Mutations in a minibinder directed at guanylate kinase

The target was guanylate kinase from Eubacteriales.

Target sequence: MNKGKLYVISGFSGAGKGTVVRALIDRRPEIALSVSATTRTPRQGEVYGKHYYFLEKKVFEDMIAGDELYEYASYLDNYYGTPRKFVQEKLDAGIDVILEIEMQGALQVKQRAPEAVLIFIVPPKVEILKTRLLNRNTESAEIIERRLKKSSAEVVQMIHYDYIIENNQLEVCVEDVIAVMRAEKIRQVDKHQVMERLCQEFSEILKGEK

Starting binder sequence: RRRRRSSSSYAAYRRQQRAFADAANKILEEALDNDLDAEALREAKEALYERFPDPRLRRLGDAIFSVFLQ

In silico complex, binder last:
């Protein structure tokens, strides 16, 4: 039975990662998107089980102690993490899974599951990140500059990613992600089984009697 | 049936790349969190390069740290 493949998609703030993932799922609805767990309270419009599993801190800490997470991190006094059970059940059922998570979590996933495929989405120019953050008109210029400096500090960690895909045009970027997923499915072929089958077939036709 | 030494050396280099990246990222995050001045950041960079003498890693570091040292 061919298991599903685990993909991790990351990107700098403003690179369009969320838009790429949404378009990918729209094109390939058979792919499962993992829902993260968090200890922060829901914001207006957020739905349990769709945006996050909003958990009590004690419940989250019990999941850490029970090794129930692929990855987790702290941000602004809240935990965020990826529950293992949903991901493993989908993979065992032959369903490919997407994790849309930040770089720190992606690195944990790669350590736990070296076969996971890490994809990093980059803009065609860094200036686009600044423009998009400013156009949201929700943060001061000083906060935006700090976010850009944090993104710049993360560049060196891209070395851990299997693929770097430029998001210039949404449709092309989505096609590139799909191409990666198709190639990884082919790479997953059990070479040993294929070689054994072919050797047996050659042996049969070379025995002579028909 | 022995693997070539070059293959083992390549695997060691990739481990060095990842370790370098992790250490460099930590230095830069500390610089952001603590507003390290240029002198302190250069000292941290130099200490990092002593741990990772490979010139390929140092060239990468020069590019990355220059963002913070300009």
């Amino acid at each position: 039975m061919n298991k599903g493949k685990l993909y991790v998609i990351s990107g700098f703030s403003g690179a369009g990662k969320g838009t790429v993932v949404r378009a990918l799922i729209d094109r390939r609805p058979e792919i499962a998107l993992s829902v993260s767990a968090t200890t922060r309270t829901p914001r207006q419009g957020e739905v349990y089980g769709k945006h996050y599993y909003f958990l009590e801190k004690k419940v989250f800490e019990d999941m850490i102690a029970g090794d129930e997470l692929y990855e987790y991190a702290s941000y602004l006094d809240n935990y965020y993490g990826t529950p293992r059970k949903f991901v493993q059940e989908k993979l065992d059922a032959g369903i490919d899974v997407i994790l849309e998570i930040e770089m720190q979590g992606a690195l944990q996933v790669k350590q736990r599951a070296p076969e996971a495929v890490l994809i990093f989405i980059v803009p065609p120019k860094v200036e686009i990140l600044k423009t998009r953050l400013l156009n949201r008109n929700t943060e001061s210029a000083e906060i935006i500059e700090r976010r850009l400096k944090k993104s710049s500090a993360e560049v060196v960690q891209m070395i851990h990613y299997d693929y770097i895909i430029e998001n210039n045009q949404l449709e092309v970027c989505v096609e590139d992600v799909i191409a990666v997923m198709r190639a990884e499915k082919i790479r997953q072929v059990d070479k040993h089984q294929v070689m054994e089958r072919l050797c047996q077939e050659f042996s049969e036709i070379l025995k002579g009697e028909k | 049936r022995r693997r070539r030494r070059s293959s083992s050396s390549y695997a060691a280099y990739r481990r060095q790349q990842r370790a370098f990246a992790d250490a460099a990222n930590k230095i830069l995050e500390e610089a952001l969190d603590n507003d390290l001045d240029a002198e302190a950041l250069r000292e941290a960079k130099e200490a990092l390069y002593e741990r990772f003498p490979d010139p390929r890693l140092r060239r990468l570091g020069d590019a990355i740290f220059s963002v913070f040292l300009q």

Nothing was tested at the bench, so all structures and effects on binding are model predictions.

The first trial combined L32E and F68A in the binder. L32, on helix 1, had rested against the target's K149 and K150, and F68, on helix 3, against target A153. The pair was computed to be unfavorable, and the starting design remained the running best. The variant had no reliable pose, perhaps because it had given up hydrophobic surface on both helices.

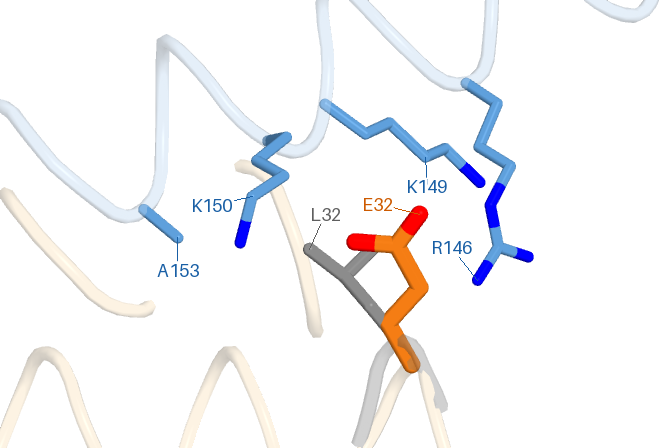
L32E superimposed on the earlier pose, with the old side chain gray, the new one orange and target R146, K149, K150 and A153 blue. In every panel, a dashed line is a polar contact in that particular model; the text counts only contacts that most of the models share.

Trial 2 made N25Y on helix 1, where the asparagine had hydrogen-bonded to the backbone of target A153 and touched Q157. The modelled interface improved, and this became the running best. The tyrosine lay across target A153, E154 and Q157, while binder D35 gained a salt bridge to target R146. The ring's broad contact probably outweighed the lost hydrogen bond.

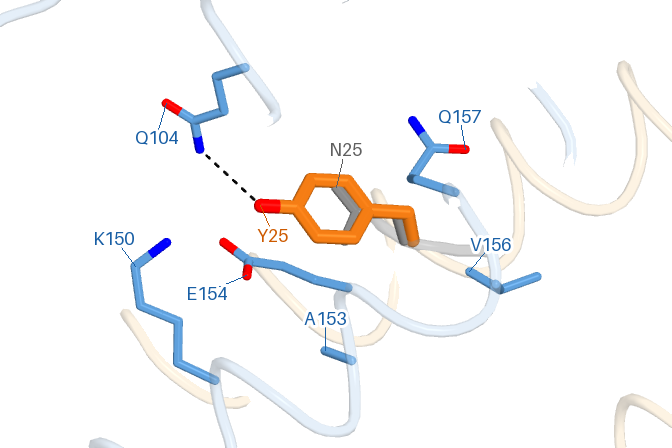
N25Y with target A153, E154 and Q157.

Trial 3 paired D22Y with F68D. Binder D22, on helix 1, had hydrogen-bonded to target Q157 and H160, and F68 had covered target K149 and A153. A large predicted loss followed, with no dependable placement of the binder. Either removing the carboxylate or putting charge on a nonpolar contact could have been responsible.

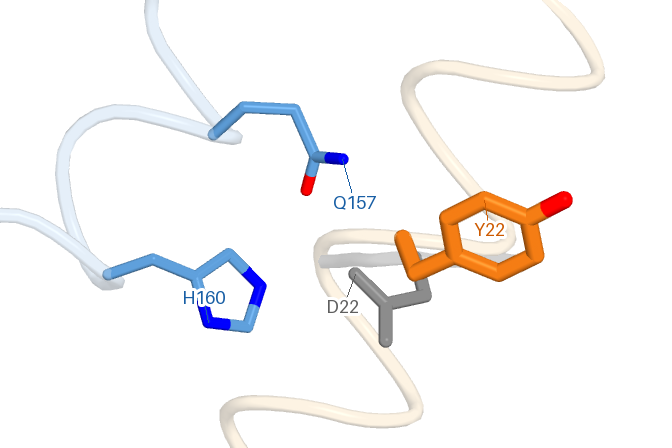
D22Y superimposed on the earlier pose, with target Q157 and H160.

In trial 4, R18N replaced a helix 1 arginine lying against target H160, and I64L a helix 3 isoleucine against target V156. The modelled interface was essentially unchanged, and neither mutation was kept. Both contacts persisted, and the asparagine added a hydrogen bond to H160 without evident benefit to the pair.

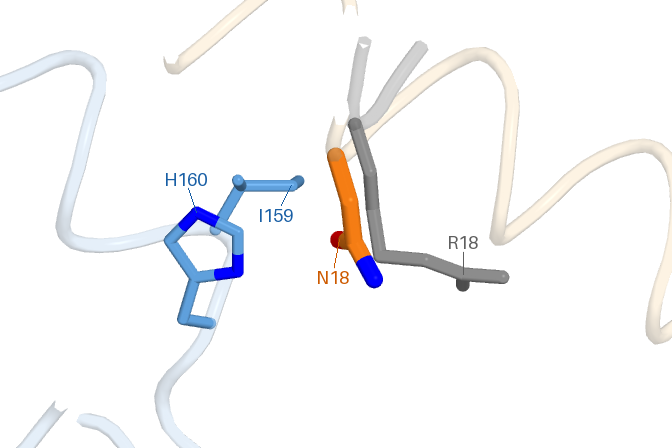
R18N with target I159 and H160.

Trial 5 tested L32I alone. The leucine had contacted target K149 and K150, and its backbone had hydrogen-bonded to R146. The mutation was computed to be neutral and was set aside. Isoleucine lost the hydrogen bond but still met both lysines, suggesting that either hydrophobic shape suited their aliphatic stems.

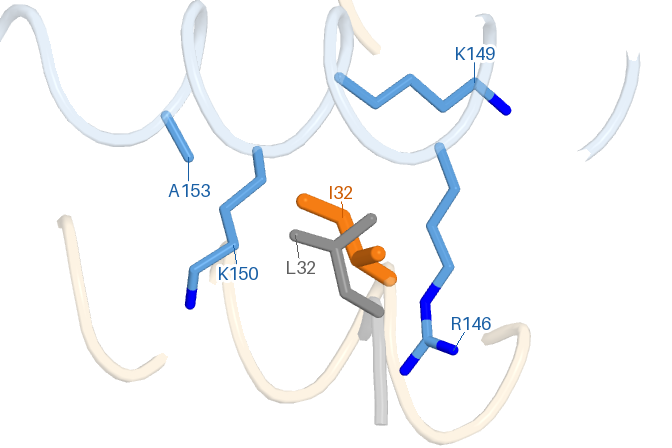
L32I with target R146, K149 and K150.

Trial 6 changed the same leucine through L32D and added L60E, at a helix 3 position with no consistent target contact. The modelled interface deteriorated sharply, and no convincing pose emerged. As in trial 1, an acid facing the target's lysines may have been a poor substitute for hydrophobic packing, although L60E could also have disturbed the binder's fold.

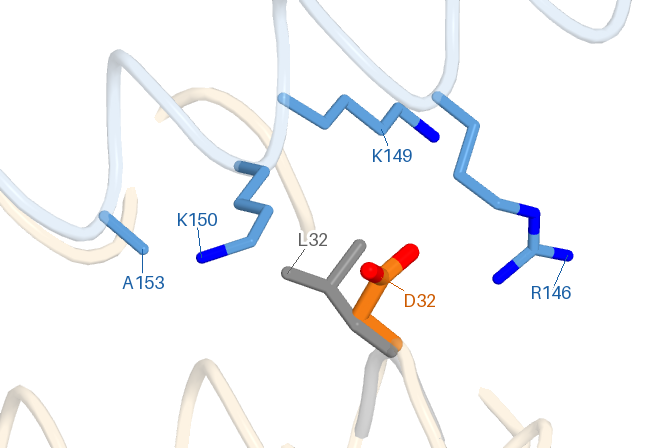
L32D superimposed on the earlier pose, with target R146, K149 and K150.

D22F and F68D made up trial 7, altering the binder's hydrogen-bonding partner for target Q157 and H160 and its ring over K149 and A153. They were computed to be strongly unfavorable, and the binder's position became uncertain. Since trial 3 shared F68D and also put an aromatic residue at 22, the two positions could not be disentangled.

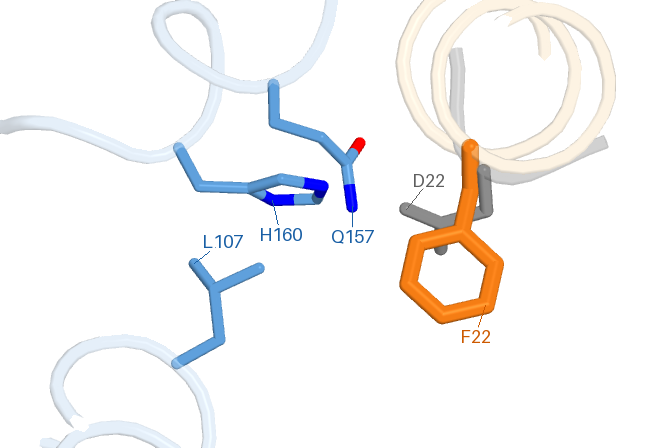
D22F superimposed on the earlier pose, with target Q157 and H160.

Trial 8 introduced R18K and I64A, at the binder residues contacting target H160 and V156, respectively. The result was a large predicted gain and a new running best. The lysine lay along both I159 and H160 of the target, whereas the alanine only grazed V156. Less bulk at 64 may have let the helices settle better, but neither mutation was tried alone.

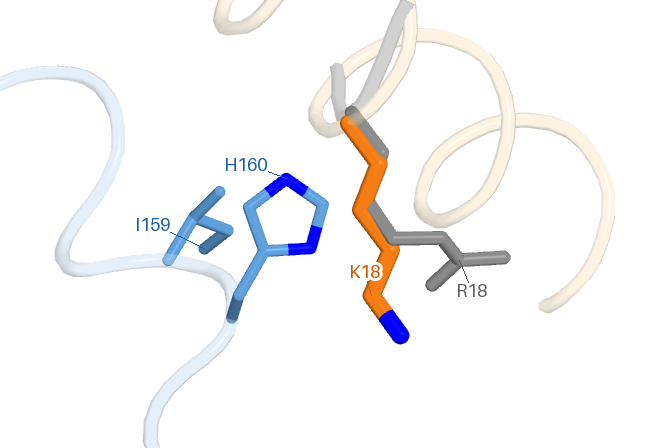
R18K with target I159 and H160.

Trial 9 made R14L on helix 1, where the arginine had just brushed target I159. There was no appreciable predicted change, and the arginine was retained. Leucine did pack against I159, but this apparently peripheral contact added little.

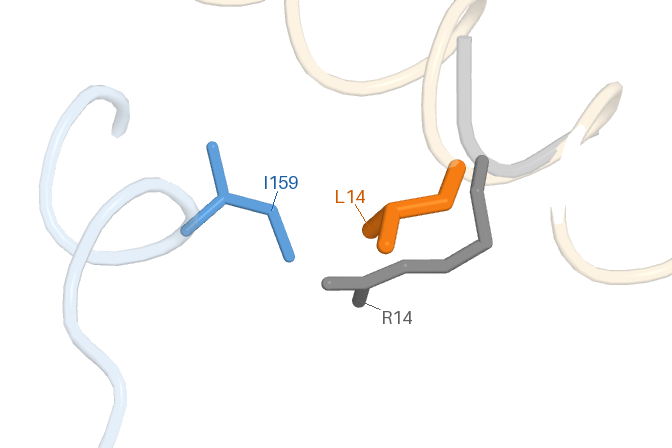
R14L with target I159.

Trial 10 brought together Q17W and A21G on helix 1. The glutamine had leaned on target I159 and the alanine on target V156. The pair was computed to be favorable, and both entered the running best. Tryptophan kept the I159 contact, glycine only skimmed V156 and Q157, and binder A24 now reached V156. The indole may have covered the isoleucine better, or the glycine allowed a closer approach.

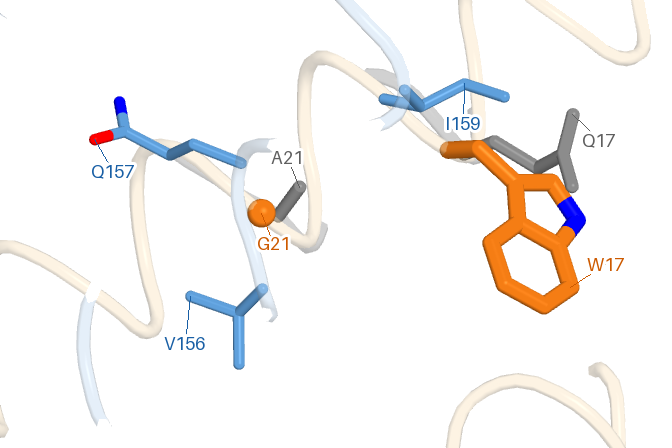
A21G and Q17W with target V156, Q157 and I159.

Trial 11 combined K18R and Y25H. Binder K18 had lain against target I159 and H160, while Y25 by then touched target Q104, A153, E154 and Q157 and hydrogen-bonded to K150. The modelled interface deteriorated, so both were discarded. Arginine preserved the lysine's contacts. Histidine stayed on A153 and hydrogen-bonded to Q157 but no longer reached Q104, E154 or K150, making the smaller ring a plausible cause.

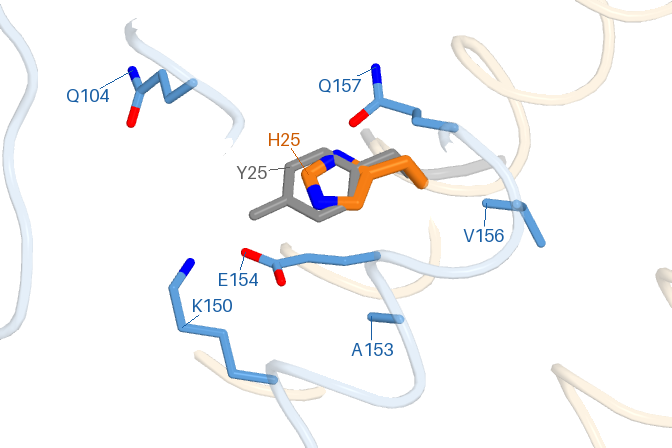
Y25H with target Q104, K150, A153, E154 and Q157.

In trial 12, K18F replaced the lysine against target I159 and H160, and G21A the glycine close to target V156 and Q157. This produced a large predicted loss. Phenylalanine kept the lysine's partners, and alanine made only glancing contacts. However, binder A24 left target V156 and binder Y25 lost its hydrogen bond to target K150, as though added bulk had displaced the helix.

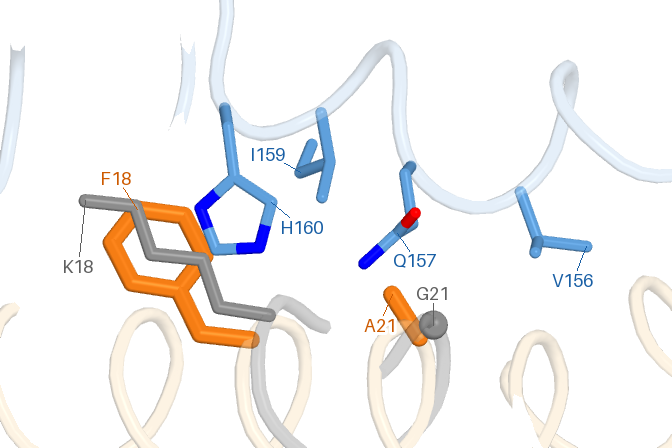
K18F and G21A with target V156, Q157, I159 and H160.

Trial 13 joined G21A with Y25H, changing the glycine near target V156 and Q157 and the tyrosine that spanned target Q104 to Q157 and bonded to K150. The combination was computed to be markedly unfavorable. Histidine hydrogen-bonded to Q157 but missed Q104 and K150. A21 pressed on V156, and binder A24 again lost that contact. Its loss in both G21A variants suggested that even a methyl group at 21 held the helix away.

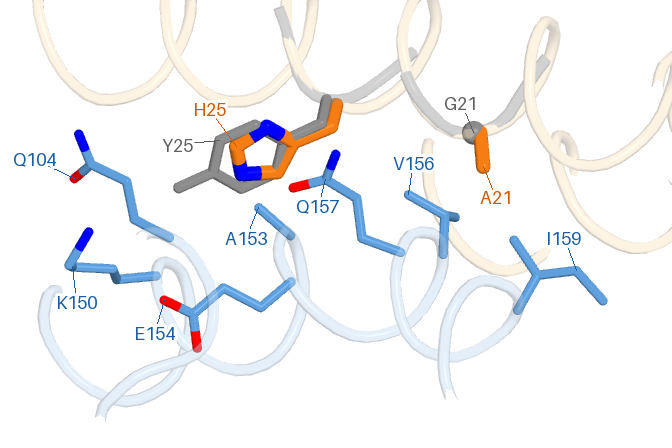
Y25H and G21A with target Q104, K150, V156 and Q157.

Trial 14 made A12D and D22P on helix 1. A12 had no lasting target contact, whereas D22 had hydrogen-bonded to target Q157 and H160. The modelled interface deteriorated substantially. D12 remained uninvolved, and the proline scarcely met the aspartate's former partners. Binder K18 gained a backbone hydrogen bond involving target H160 but left I159. Losing the D22 hydrogen bonds and distorting the helix with proline were both likely costs.

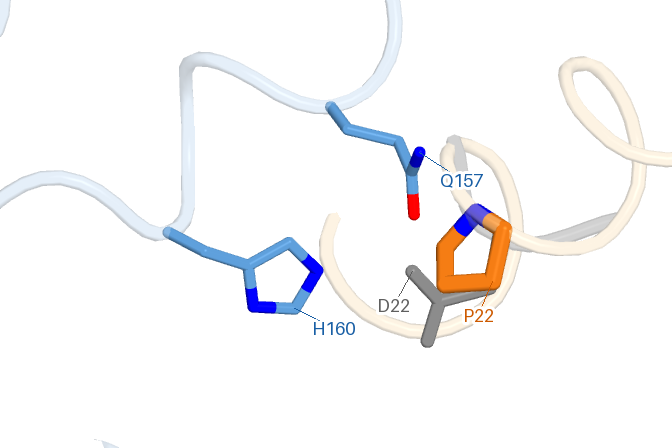
D22P with target Q157 and H160.

Trial 15 applied D22G and A24G to the binder's aspartate bonded to target Q157 and H160 and its alanine against target V156. The predicted loss was large. The glycines retained only faint contact with Q157 and V156, respectively. Besides removing polar and nonpolar interactions, they may have loosened a helix that already contained G21.

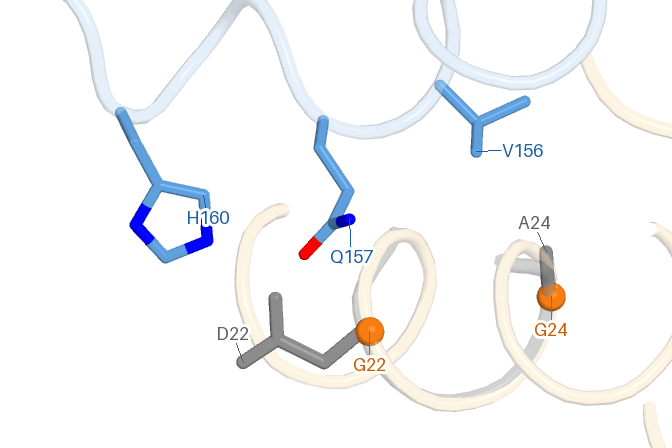
D22G and A24G with target V156, Q157 and H160.

Trial 16 paired G21V, at the glycine beside target V156 and Q157, with F68Y, at the ring on target K149 and A153. The pair was computed to be highly unfavorable, and no credible pose was found. Valine may have crowded a site that seemed tight even for alanine, though the tyrosine's hydroxyl could also have interfered.

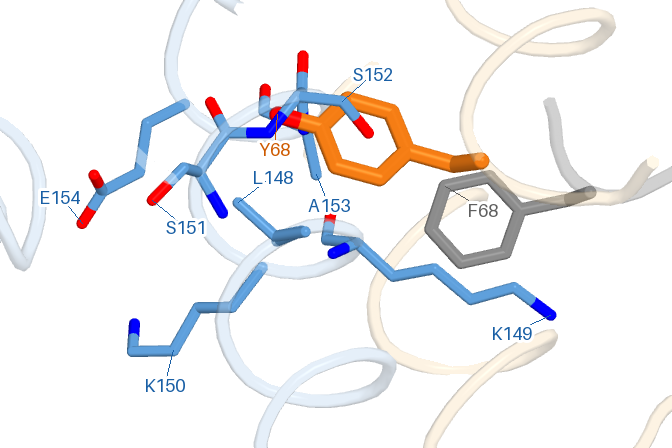
F68Y superimposed on the earlier pose, with target K149, S152 and A153.

The best design overall came from trial 10 and carried Q17W, K18 from R18K, A21G, N25Y and I64A. It showed a large predicted gain over the start and a confidently modelled interface.

Final binder sequence: RRRRRSSSSYAAYRRQWKAFGDAAYKILEEALDNDLDAEALREAKEALYERFPDPRLRRLGDAAFSVFLQ

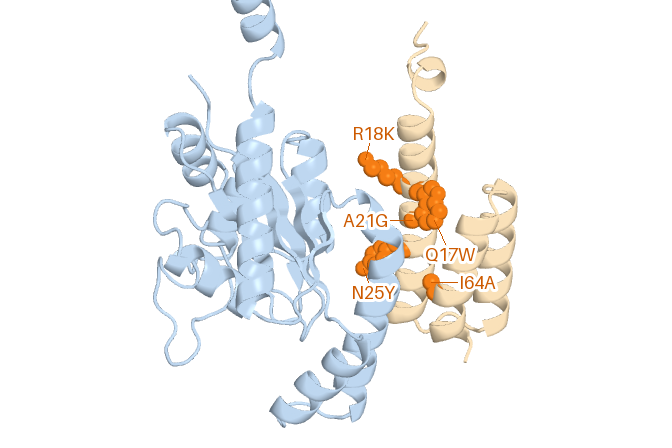
The final complex, with the target pale blue, the binder pale orange and side chains differing from the start as orange spheres.

Against this target, the predictions favored a binder lying closely along the helical surface from R146 to H160. The clearest preference was for tyrosine at binder position 25, covering target Q104, A153, E154 and Q157 and hydrogen-bonding to K150. Evidence from paired mutations supported aspartate at 22 for target Q157 and H160, tryptophan at 17 and lysine at 18 around target I159, and small residues near target V156: glycine at 21 and alanine at 24 and 64. Leucine or isoleucine at 32 and phenylalanine at 68 suited the nonpolar surface offered by target K149, K150 and A153. Binder L28 on target A153, V67 on target S152 and a salt bridge from D33 to target R146 completed the interface, but those binder positions were never varied.

The predictions argued against acids at 32 or 68 despite the nearby lysines, against replacing D22 or F68, against histidine at 25, and against restoring bulk at 21 in the final design. Each of these cautions rested on variants carrying a second mutation.